# Mutating a helical minibinder against a Pandoraea methylase

The target was a methylase from Pandoraea, possibly a single domain of the full protein.

Target sequence: MSIRAGYDTWSTTYDNDENITRDLDSWVTEKQFANQAFQAVIDCGCGTGKNIPFFAARAESVLGMDFSAGMIGIARQKAVRPNVAFLEWDISQPWPVDSASHDLISCNLVLQHVERLDAVFAQVRRCLKPGGRFFISELHPIKKYQGSMARYVRNSEDLTVPAFDHQISHFLQAARQHQLRLVDMDEAWHDRDAGRPPRLVTFLFEKI

Starting binder, 80 residues: SELSKLFKSFMRQIKQAYKDFKKKVKKVLKRAKKSGGKLTKKEKKELEKIAEKYVENTKNIGDQEQKKFKKAIKEEEKKQ

Co-folded model of the target and the binder:
Amino acid sequence: MSIRAGYDTWSTTYDNDENITRDLDSWVTEKQFANQAFQAVIDCGCGTGKNIPFFAARAESVLGMDFSAGMIGIARQKAVRPNVAFLEWDISQPWPVDSASHDLISCNLVLQHVERLDAVFAQVRRCLKPGGRFFISELHPIKKYQGSMARYVRNSEDLTVPAFDHQISHFLQAARQHQLRLVDMDEAWHDRDAGRPPRLVTFLFEKI
Amino acid sequence: SELSKLFKSFMRQIKQAYKDFKKKVKKVLKRAKKSGGKLTKKEKKELEKIAEKYVENTKNIGDQEQKKFKKAIKEEEKKQ
């Protein structure tokens, strides 16, 4: 079986796109966790593995989960590392790890594609160690008020990925309902956003 | 727990696949070093095949472990 058997046009197009939002996501993620080390990290909705190298350099193990076989195939090619594993997994379903097993869980640009935040937050609460942290980086809801919502298209022509409206308060409510304490919340701008509303909102939660 | 045992086995298999990959790569590089250090076209193709086998192996490990995880989760749900 060749490497190309795991690919489709969608995954290749996604990986080659210039995307200032994805660049900013990497920057805020790296800034958040600079000079920190972890035992076990989940990259929840890892896509092609954009953030995997950063996490793998500072964790004993990293599990990347994504529901797209195409994305996971690309991620496996990019992250040839002894401490990284990938699973094709729907994050809205029960997660394949034990309770209290991870000290960092990160959702980067993925929760906009999850209809019920409750399902994900419940699994995050279950899987985190006491004192473990949950990081969210998401497109800022202000972008919805600007008239035209960019939907993430994973293929140029024939596939749309659903997007759901989650306000800042919806993330905070889900965290409260699942006993995840807000540690920090921030907003971020790319250099291309100078003088305009923020592009990303980030949340850092802790399991108490 | 069953999930903890499955996850540890999963990571162990991934680590072993990486070790096997590195060993095969080292053999090719060692031969190239003895021949002046520059990779031939055949050696470059050999490295490509080694990388392709590694990706295939880790995909197969992932597919098999995914089935085990799904079974274990279903069994846990029945006990509840």

The site spanned a target helix bearing Arg76 and Gln77, a loop from Val80 to Asn83, strands carrying Leu63, Ala85 and Leu87, and a loop from Trp89 to Asp98. The binder met it with two helices. Structures and binding changes alike were computed, not measured in the lab. Each variant was compared with the parent sequence, the best design up to that point.

## p.Phe10Ala

The predicted outcome of p.Phe10Ala for target engagement was a large loss. Phe10, in the binder's first helix, had rested on the target's Ala85 and Leu87; with alanine, no reliable complex emerged. A methyl group probably could not cover this hydrophobic strand surface.

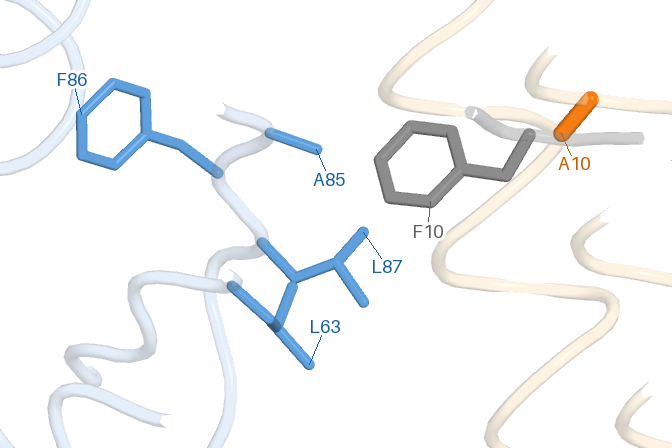
p.Phe10Ala overlaid on the parent pose, with the old side chain gray, the new one orange, and target residues, including Ala85 and Leu87, blue. Throughout, dashed lines are the polar contacts of just the one model drawn; the discussion ignores those that don't recur across predictions.

## p.Val55Ala

Think of p.Val55Ala as an upgrade to predicted binding. This second-helix position lay against the target's Arg76 and Gln77 both before and after. The contacts did not explain the gain, though a smaller, helix-favoring residue may have fitted more easily. The variant became the parent sequence.

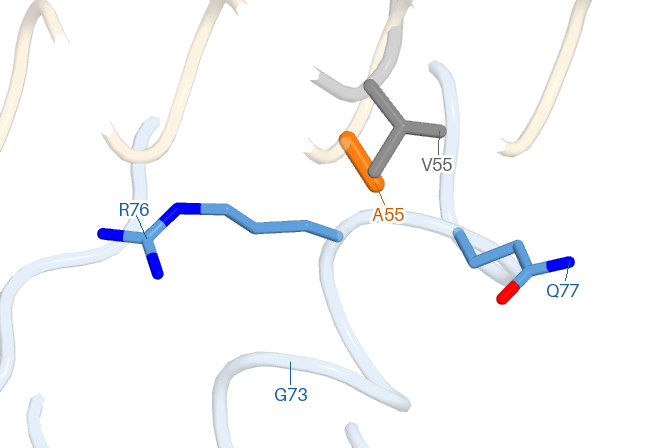
p.Val55Ala with target Gly73, Arg76 and Gln77.

## p.Thr58Met

As a result of p.Thr58Met, predicted affinity fell sharply. Thr58, in the second helix, had only grazed target Arg76, and the variant could not be placed with confidence. The longer methionine may have lacked room.

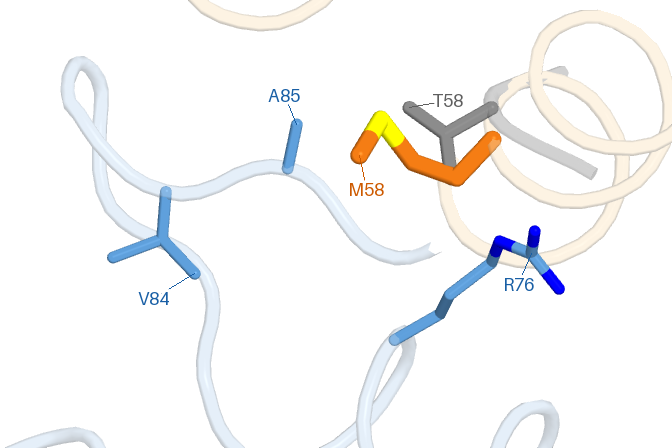
p.Thr58Met overlaid on the parent pose, with target Arg76, Val84 and Ala85.

## p.Phe21Tyr + p.Glu48Ile + p.Tyr54Arg

This combination was evaluated for modelled binding, and the call was strongly unfavorable. Binder Phe21 and Tyr54, one from each helix, had flanked target Val80, while Glu48 brushed Gln77. No dependable pose remained. Arginine may have been a poor substitute for a ring against valine, but no mutation was isolated.

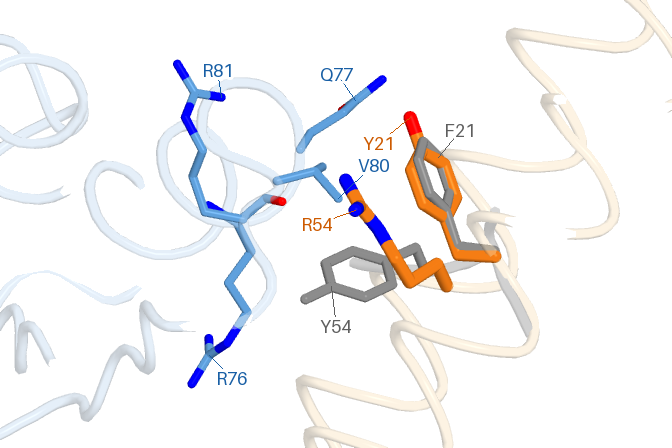
p.Tyr54Arg and p.Phe21Tyr overlaid on the parent pose, with target Arg76, Gln77, Val80 and Arg81.

## p.Phe10Gln + p.Ile14Phe + p.Glu52Arg

The computed outcome of these mutations was a large loss, with no trustworthy pose. Binder Ile14 had lightly touched target Val84 and Ala85, and Glu52 had skimmed Gln77. Removing the Phe10 ring from Ala85 and Leu87 could have sufficed, given the alanine result, although the other mutations may have contributed.

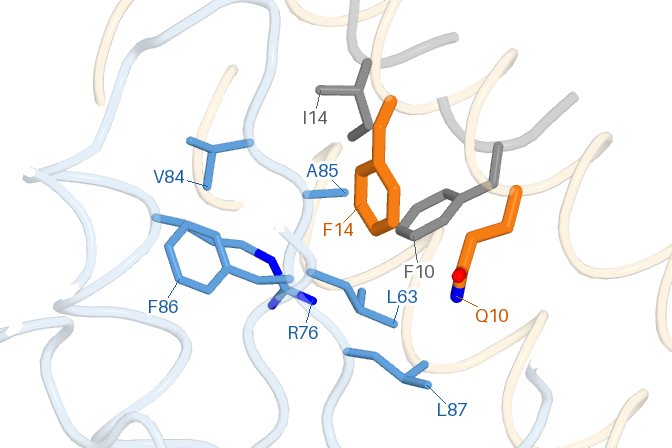
p.Phe10Gln and p.Ile14Phe with target Val84, Ala85, Phe86 and Leu87.

## p.Leu3Lys

Think of p.Leu3Lys as a major downgrade to expected binding. Leu3, early in the first helix, had leaned on target Val97 and Asp98; lysine instead lay near the target's Arg126, probably repelling it. Binder Ser4 gained a hydrogen bond to Asp98, but Phe7, Met11 and Phe69 lost their respective contacts with target Val97, Asn83 and Leu87.

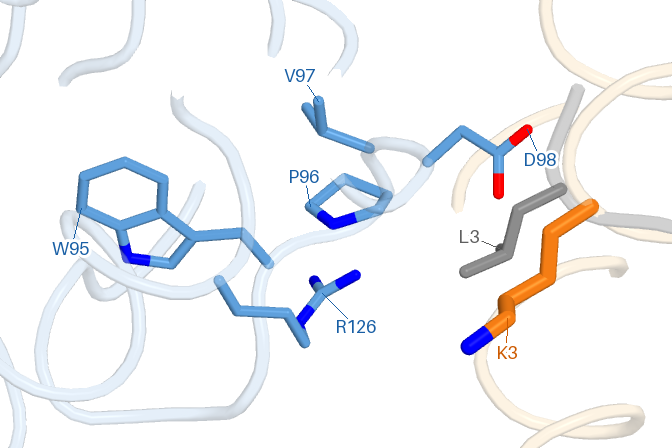
p.Leu3Lys with target Val97, Asp98 and Arg126.

## p.Lys59Asp

With p.Lys59Asp, predicted affinity dropped steeply, and the binder's placement became uncertain. Lys59, in the second helix, had lain along target Arg76. Although aspartate offered the opposite charge to arginine, it lacked lysine's long aliphatic stem and favors helices less, either of which may have mattered more.

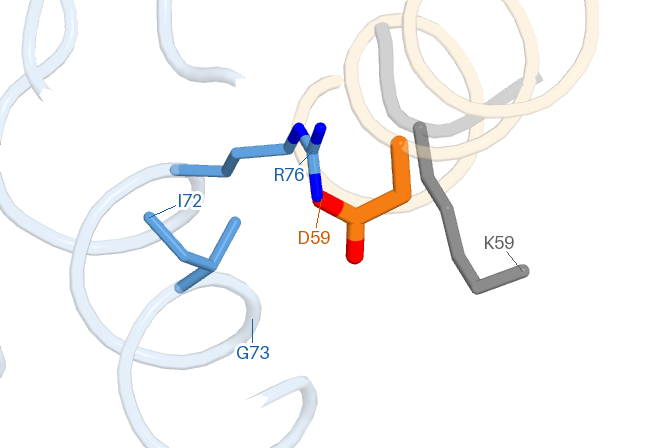
p.Lys59Asp overlaid on the parent pose, with target Ile72, Gly73 and Arg76.

## p.Leu3Val + p.Met11Gln + p.Ala55Leu

Assessed for predicted binding, this set was judged strongly unfavorable. Binder Val3 met target Pro96 and Val97 instead of Val97 and Asp98, and Leu55 stayed on Arg76 and Gln77. Gln11 gave up methionine's packing on Asn83 and Ala85, merely grazing Ser61.

The hydrogen bond to target Asp98 passed from binder Ser1 to Ser4, while Phe7 left target Val97 and Lys59 left Arg76. Packing seemed to loosen along both helices, with no single cause identifiable.

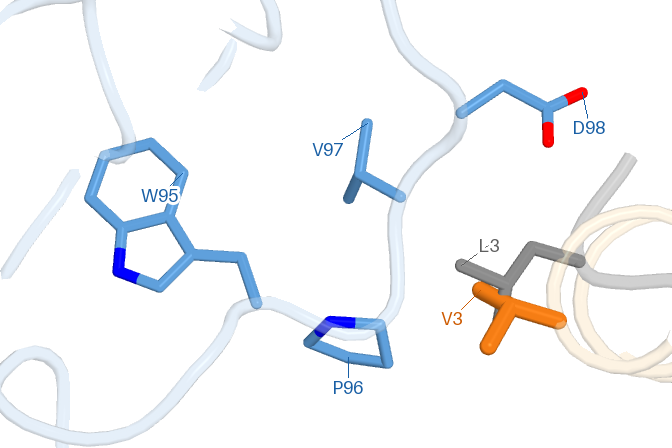
p.Leu3Val with target Trp95, Pro96, Val97 and Asp98.

## p.Ala51Lys

The predicted outcome of p.Ala51Lys was essentially no change. Alanine at this second-helix position had skimmed target Gln77, and lysine touched Gln77 and Val80 just as lightly. The position probably lay at the rim, where a charged chain could stay solvated. The mutation was not kept.

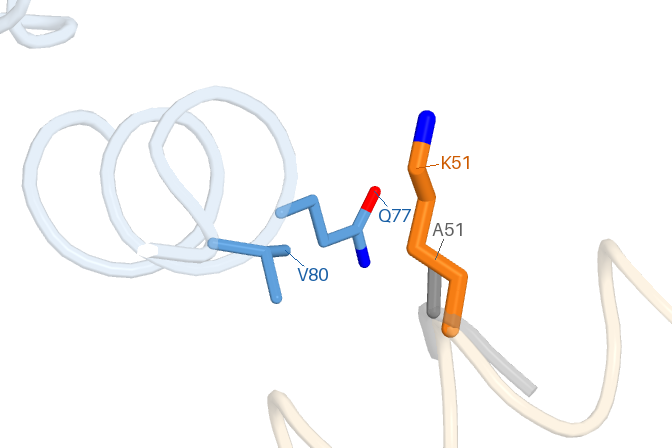
p.Ala51Lys with target Gln77 and Val80.

## p.Gly62Met

Think of p.Gly62Met as a severe downgrade to modelled binding. Gly62, in the second helix, had been in slight contact with target Arg76 and Leu87. The variant adopted a different pose, with Met62 against target Met185, Asp186 and Glu187, suggesting that the original arrangement could not accommodate so long a side chain.

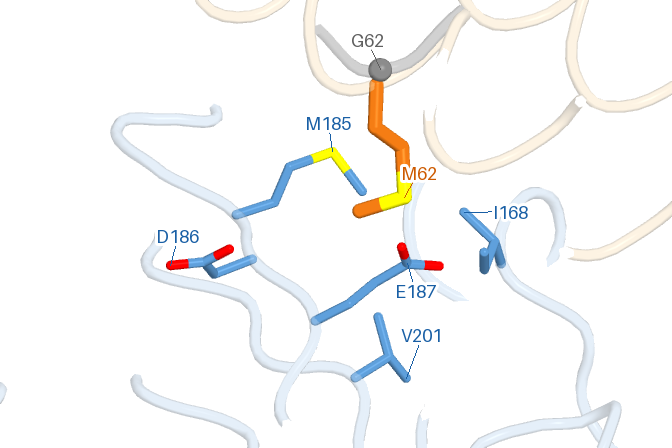
p.Gly62Met with the old binder overlaid on the new pose, beside target Met185, Asp186 and Glu187.

## p.Phe7Val + p.Phe69Leu + p.Glu77Met

Following these mutations, predicted affinity decreased greatly, leaving no credible pose. Binder Phe7 had covered target Leu63 and Val97, Phe69 had nestled against Leu87, Trp89 and Pro96, and Glu77 had brushed Pro94. Smaller aliphatic residues may have underfilled this hydrophobic patch, though the individual effects were not separated.

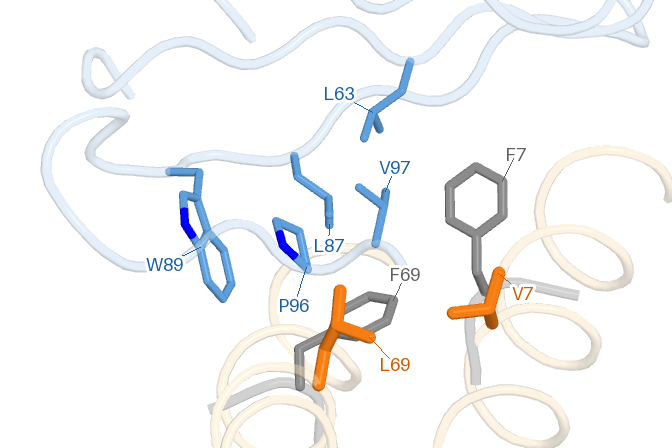
p.Phe69Leu and p.Phe7Val overlaid on the parent pose, with target Leu63, Leu87, Trp89, Pro96 and Val97.

## p.Ser4Lys + p.Phe21Tyr + p.Gly62Ala

These mutations were evaluated for predicted binding, and the call was favorable. Binder Lys4 lay against target Asp98 as serine had, now with a complementary charge. Tyr21 kept a ring on Val80. Ala62 added a light touch on Phe86 to those on Arg76 and Leu87, and may have steadied the helix. No mutation could be credited alone, and all were carried into the new parent sequence.

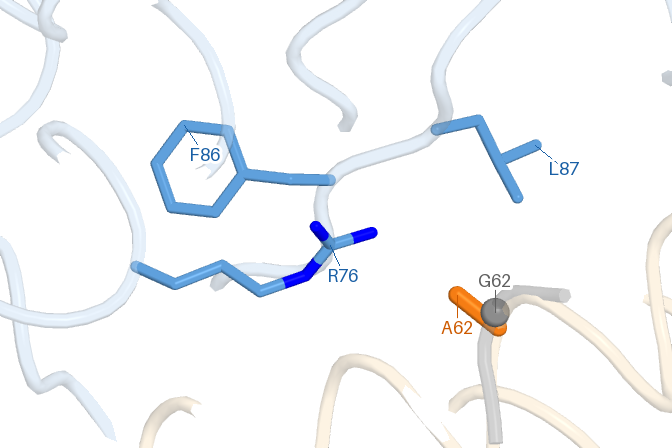
p.Gly62Ala with target Arg76, Phe86 and Leu87.

## p.Lys22Asp

The expected outcome of p.Lys22Asp was no appreciable change. Neither residue at this first-helix position made lasting contact with the target, which probably explained why charge reversal was tolerated. Binder Ile14 settled onto target Ala85, but the parent sequence was retained.

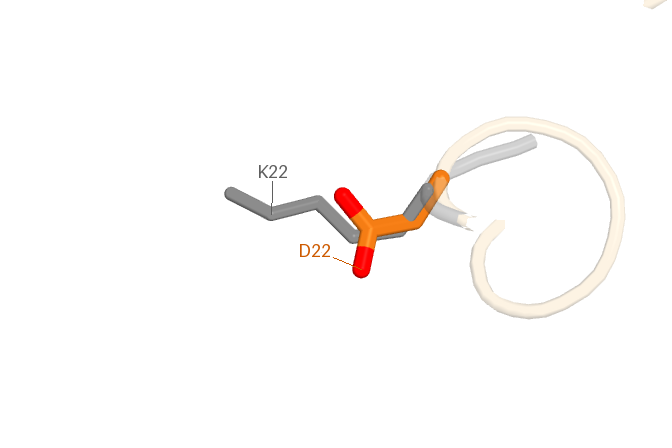
p.Lys22Asp, with no target residue near enough to be drawn.

## p.Met11Tyr + p.Lys15Phe + p.Glu52Asp

Think of this trio as a large downgrade to predicted binding. Binder Met11 had rested on target Asn83 and Ala85, while Lys15 and Glu52 had grazed Pro82 and Gln77, respectively. Added aromatic bulk may have crowded the first helix, but without a reliable pose the cause stayed unresolved.

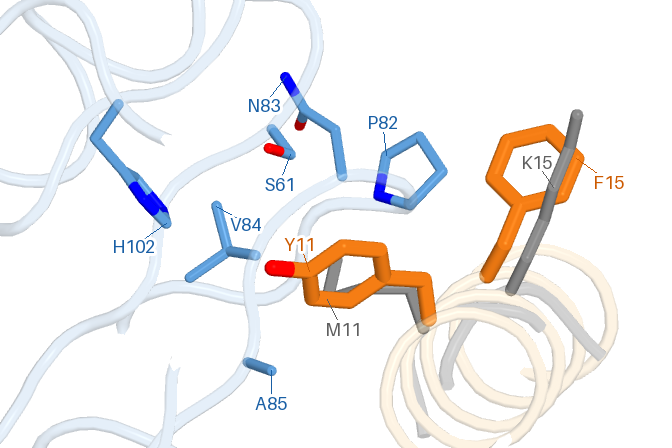
p.Met11Tyr and p.Lys15Phe overlaid on the parent pose, with target Pro82, Asn83 and Ala85.

## p.Ile14Asn

After p.Ile14Asn, predicted affinity held about level. Binder Ile14 had loosely touched target Arg81, Pro82, Val84 and Ala85; asparagine packed against Ala85. Binder Phe7 gained target His102 while Met11 lost Asn83. Position 14 apparently did not require a hydrophobic residue, and the parent sequence stood.

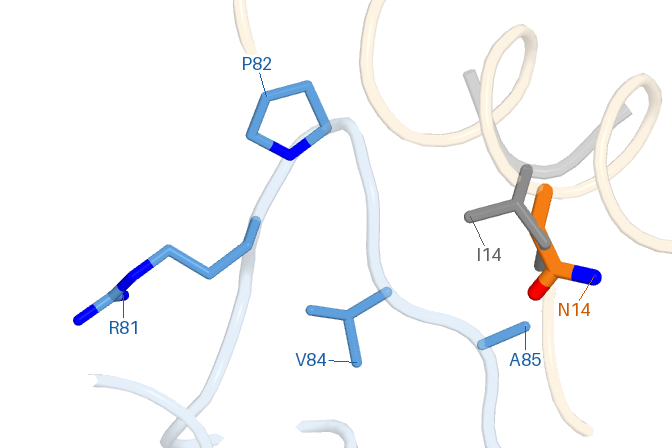
p.Ile14Asn with target Arg81, Pro82, Val84 and Ala85.

## p.Phe7Ile

When p.Phe7Ile was evaluated for computed binding, the call was strongly unfavorable. The binder's ring had spanned target Leu63 and Val97, whereas isoleucine only skimmed Pro96, and binder Leu3 also lost Val97. Hydrophobicity alone seemed insufficient without phenylalanine's reach and flat shape.

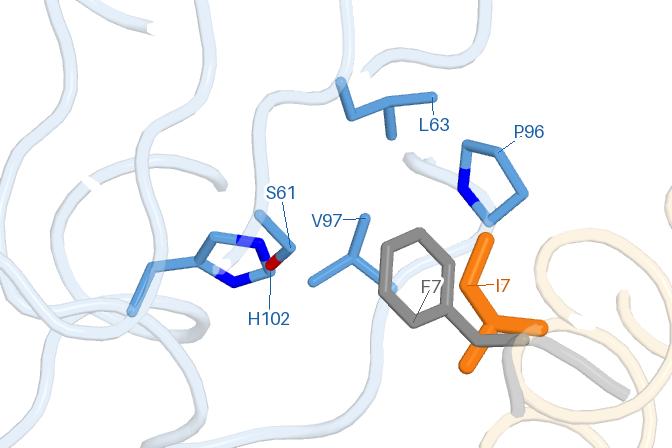
p.Phe7Ile with target Leu63, Pro96 and Val97.

## p.Met11Phe

The predicted outcome of p.Met11Phe was little or no change. The binder's new ring kept methionine's partners, target Asn83 and Ala85, and spread onto Ser61, Val62, Leu63 and Val84, while binder Phe7 reached His102. The position could therefore accommodate a ring, but the broader contact brought no clear gain, and the mutation was not kept.

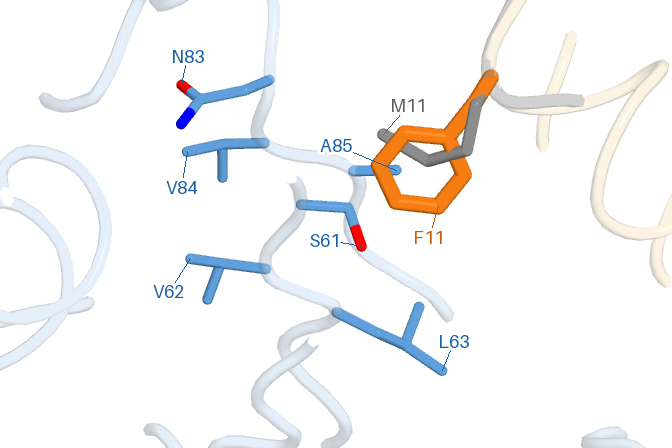
p.Met11Phe with target Ser61, Val62, Leu63, Asn83, Val84 and Ala85.

## p.Phe10Tyr + p.Glu52Ser + p.Ala62Ile

Think of this combination as a steep downgrade to modelled binding, with no convincing pose. Binder Phe10 had covered target Ala85 and Leu87, Glu52 had brushed Gln77, and Ala62 had sat lightly by Arg76, Phe86 and Leu87. A buried hydroxyl at position 10 or crowding at 62, as suspected with methionine, could each have been responsible.

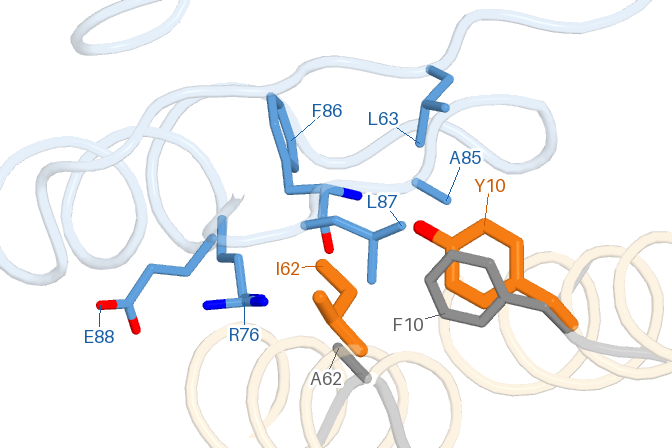
p.Phe10Tyr and p.Ala62Ile overlaid on the parent pose, with target Arg76, Ala85, Phe86 and Leu87.

## The resulting design

The best design carried p.Ser4Lys + p.Phe21Tyr + p.Val55Ala + p.Gly62Ala. Its predicted binding was far better than the starting binder's, and its interface was modelled with confidence.

Final sequence: SELKKLFKSFMRQIKQAYKDYKKKVKKVLKRAKKSGGKLTKKEKKELEKIAEKYAENTKNIADQEQKKFKKAIKEEEKKQ

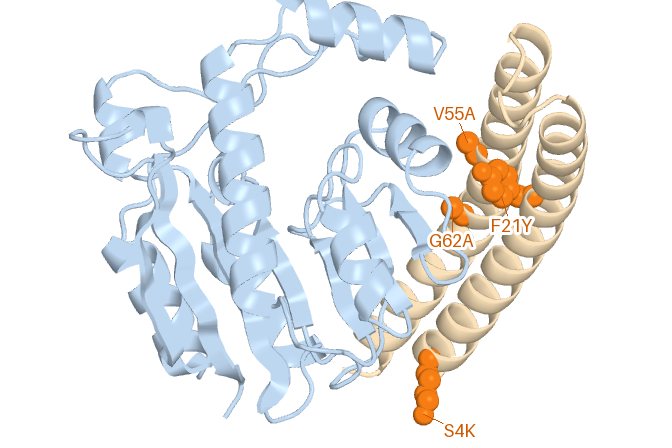
The whole final complex, with the target pale blue, the binder pale orange, and side chains that differ from the start as orange spheres.

## What the target wanted from a binder

The predictions favored hydrophobic coverage of the target's strands and adjoining loop: binder Phe10 on Ala85 and Leu87, Phe7 on Leu63 and Val97, and Leu3 on Pro96 and Val97. Methionine or phenylalanine served at position 11.

The best model also placed binder Tyr18, Tyr21 and Tyr54 around target Val80, and Phe69, Lys70 and Ile73 against Trp89. Binder Gln66 hydrogen-bonded to the backbone of target Glu88, while Ser1 and Lys4 met Asp98. None of these positions was tested alone.

Facing target Arg76, the predictions favored small binder residues at 55, 58 and 62, and lysine over aspartate at 59. Positions 14, 22 and 51 each tolerated a polar or charged replacement. The changes to avoid were loss of the rings at 7 and 10, positive charge at 3, and long or bulky side chains at 58 and 62.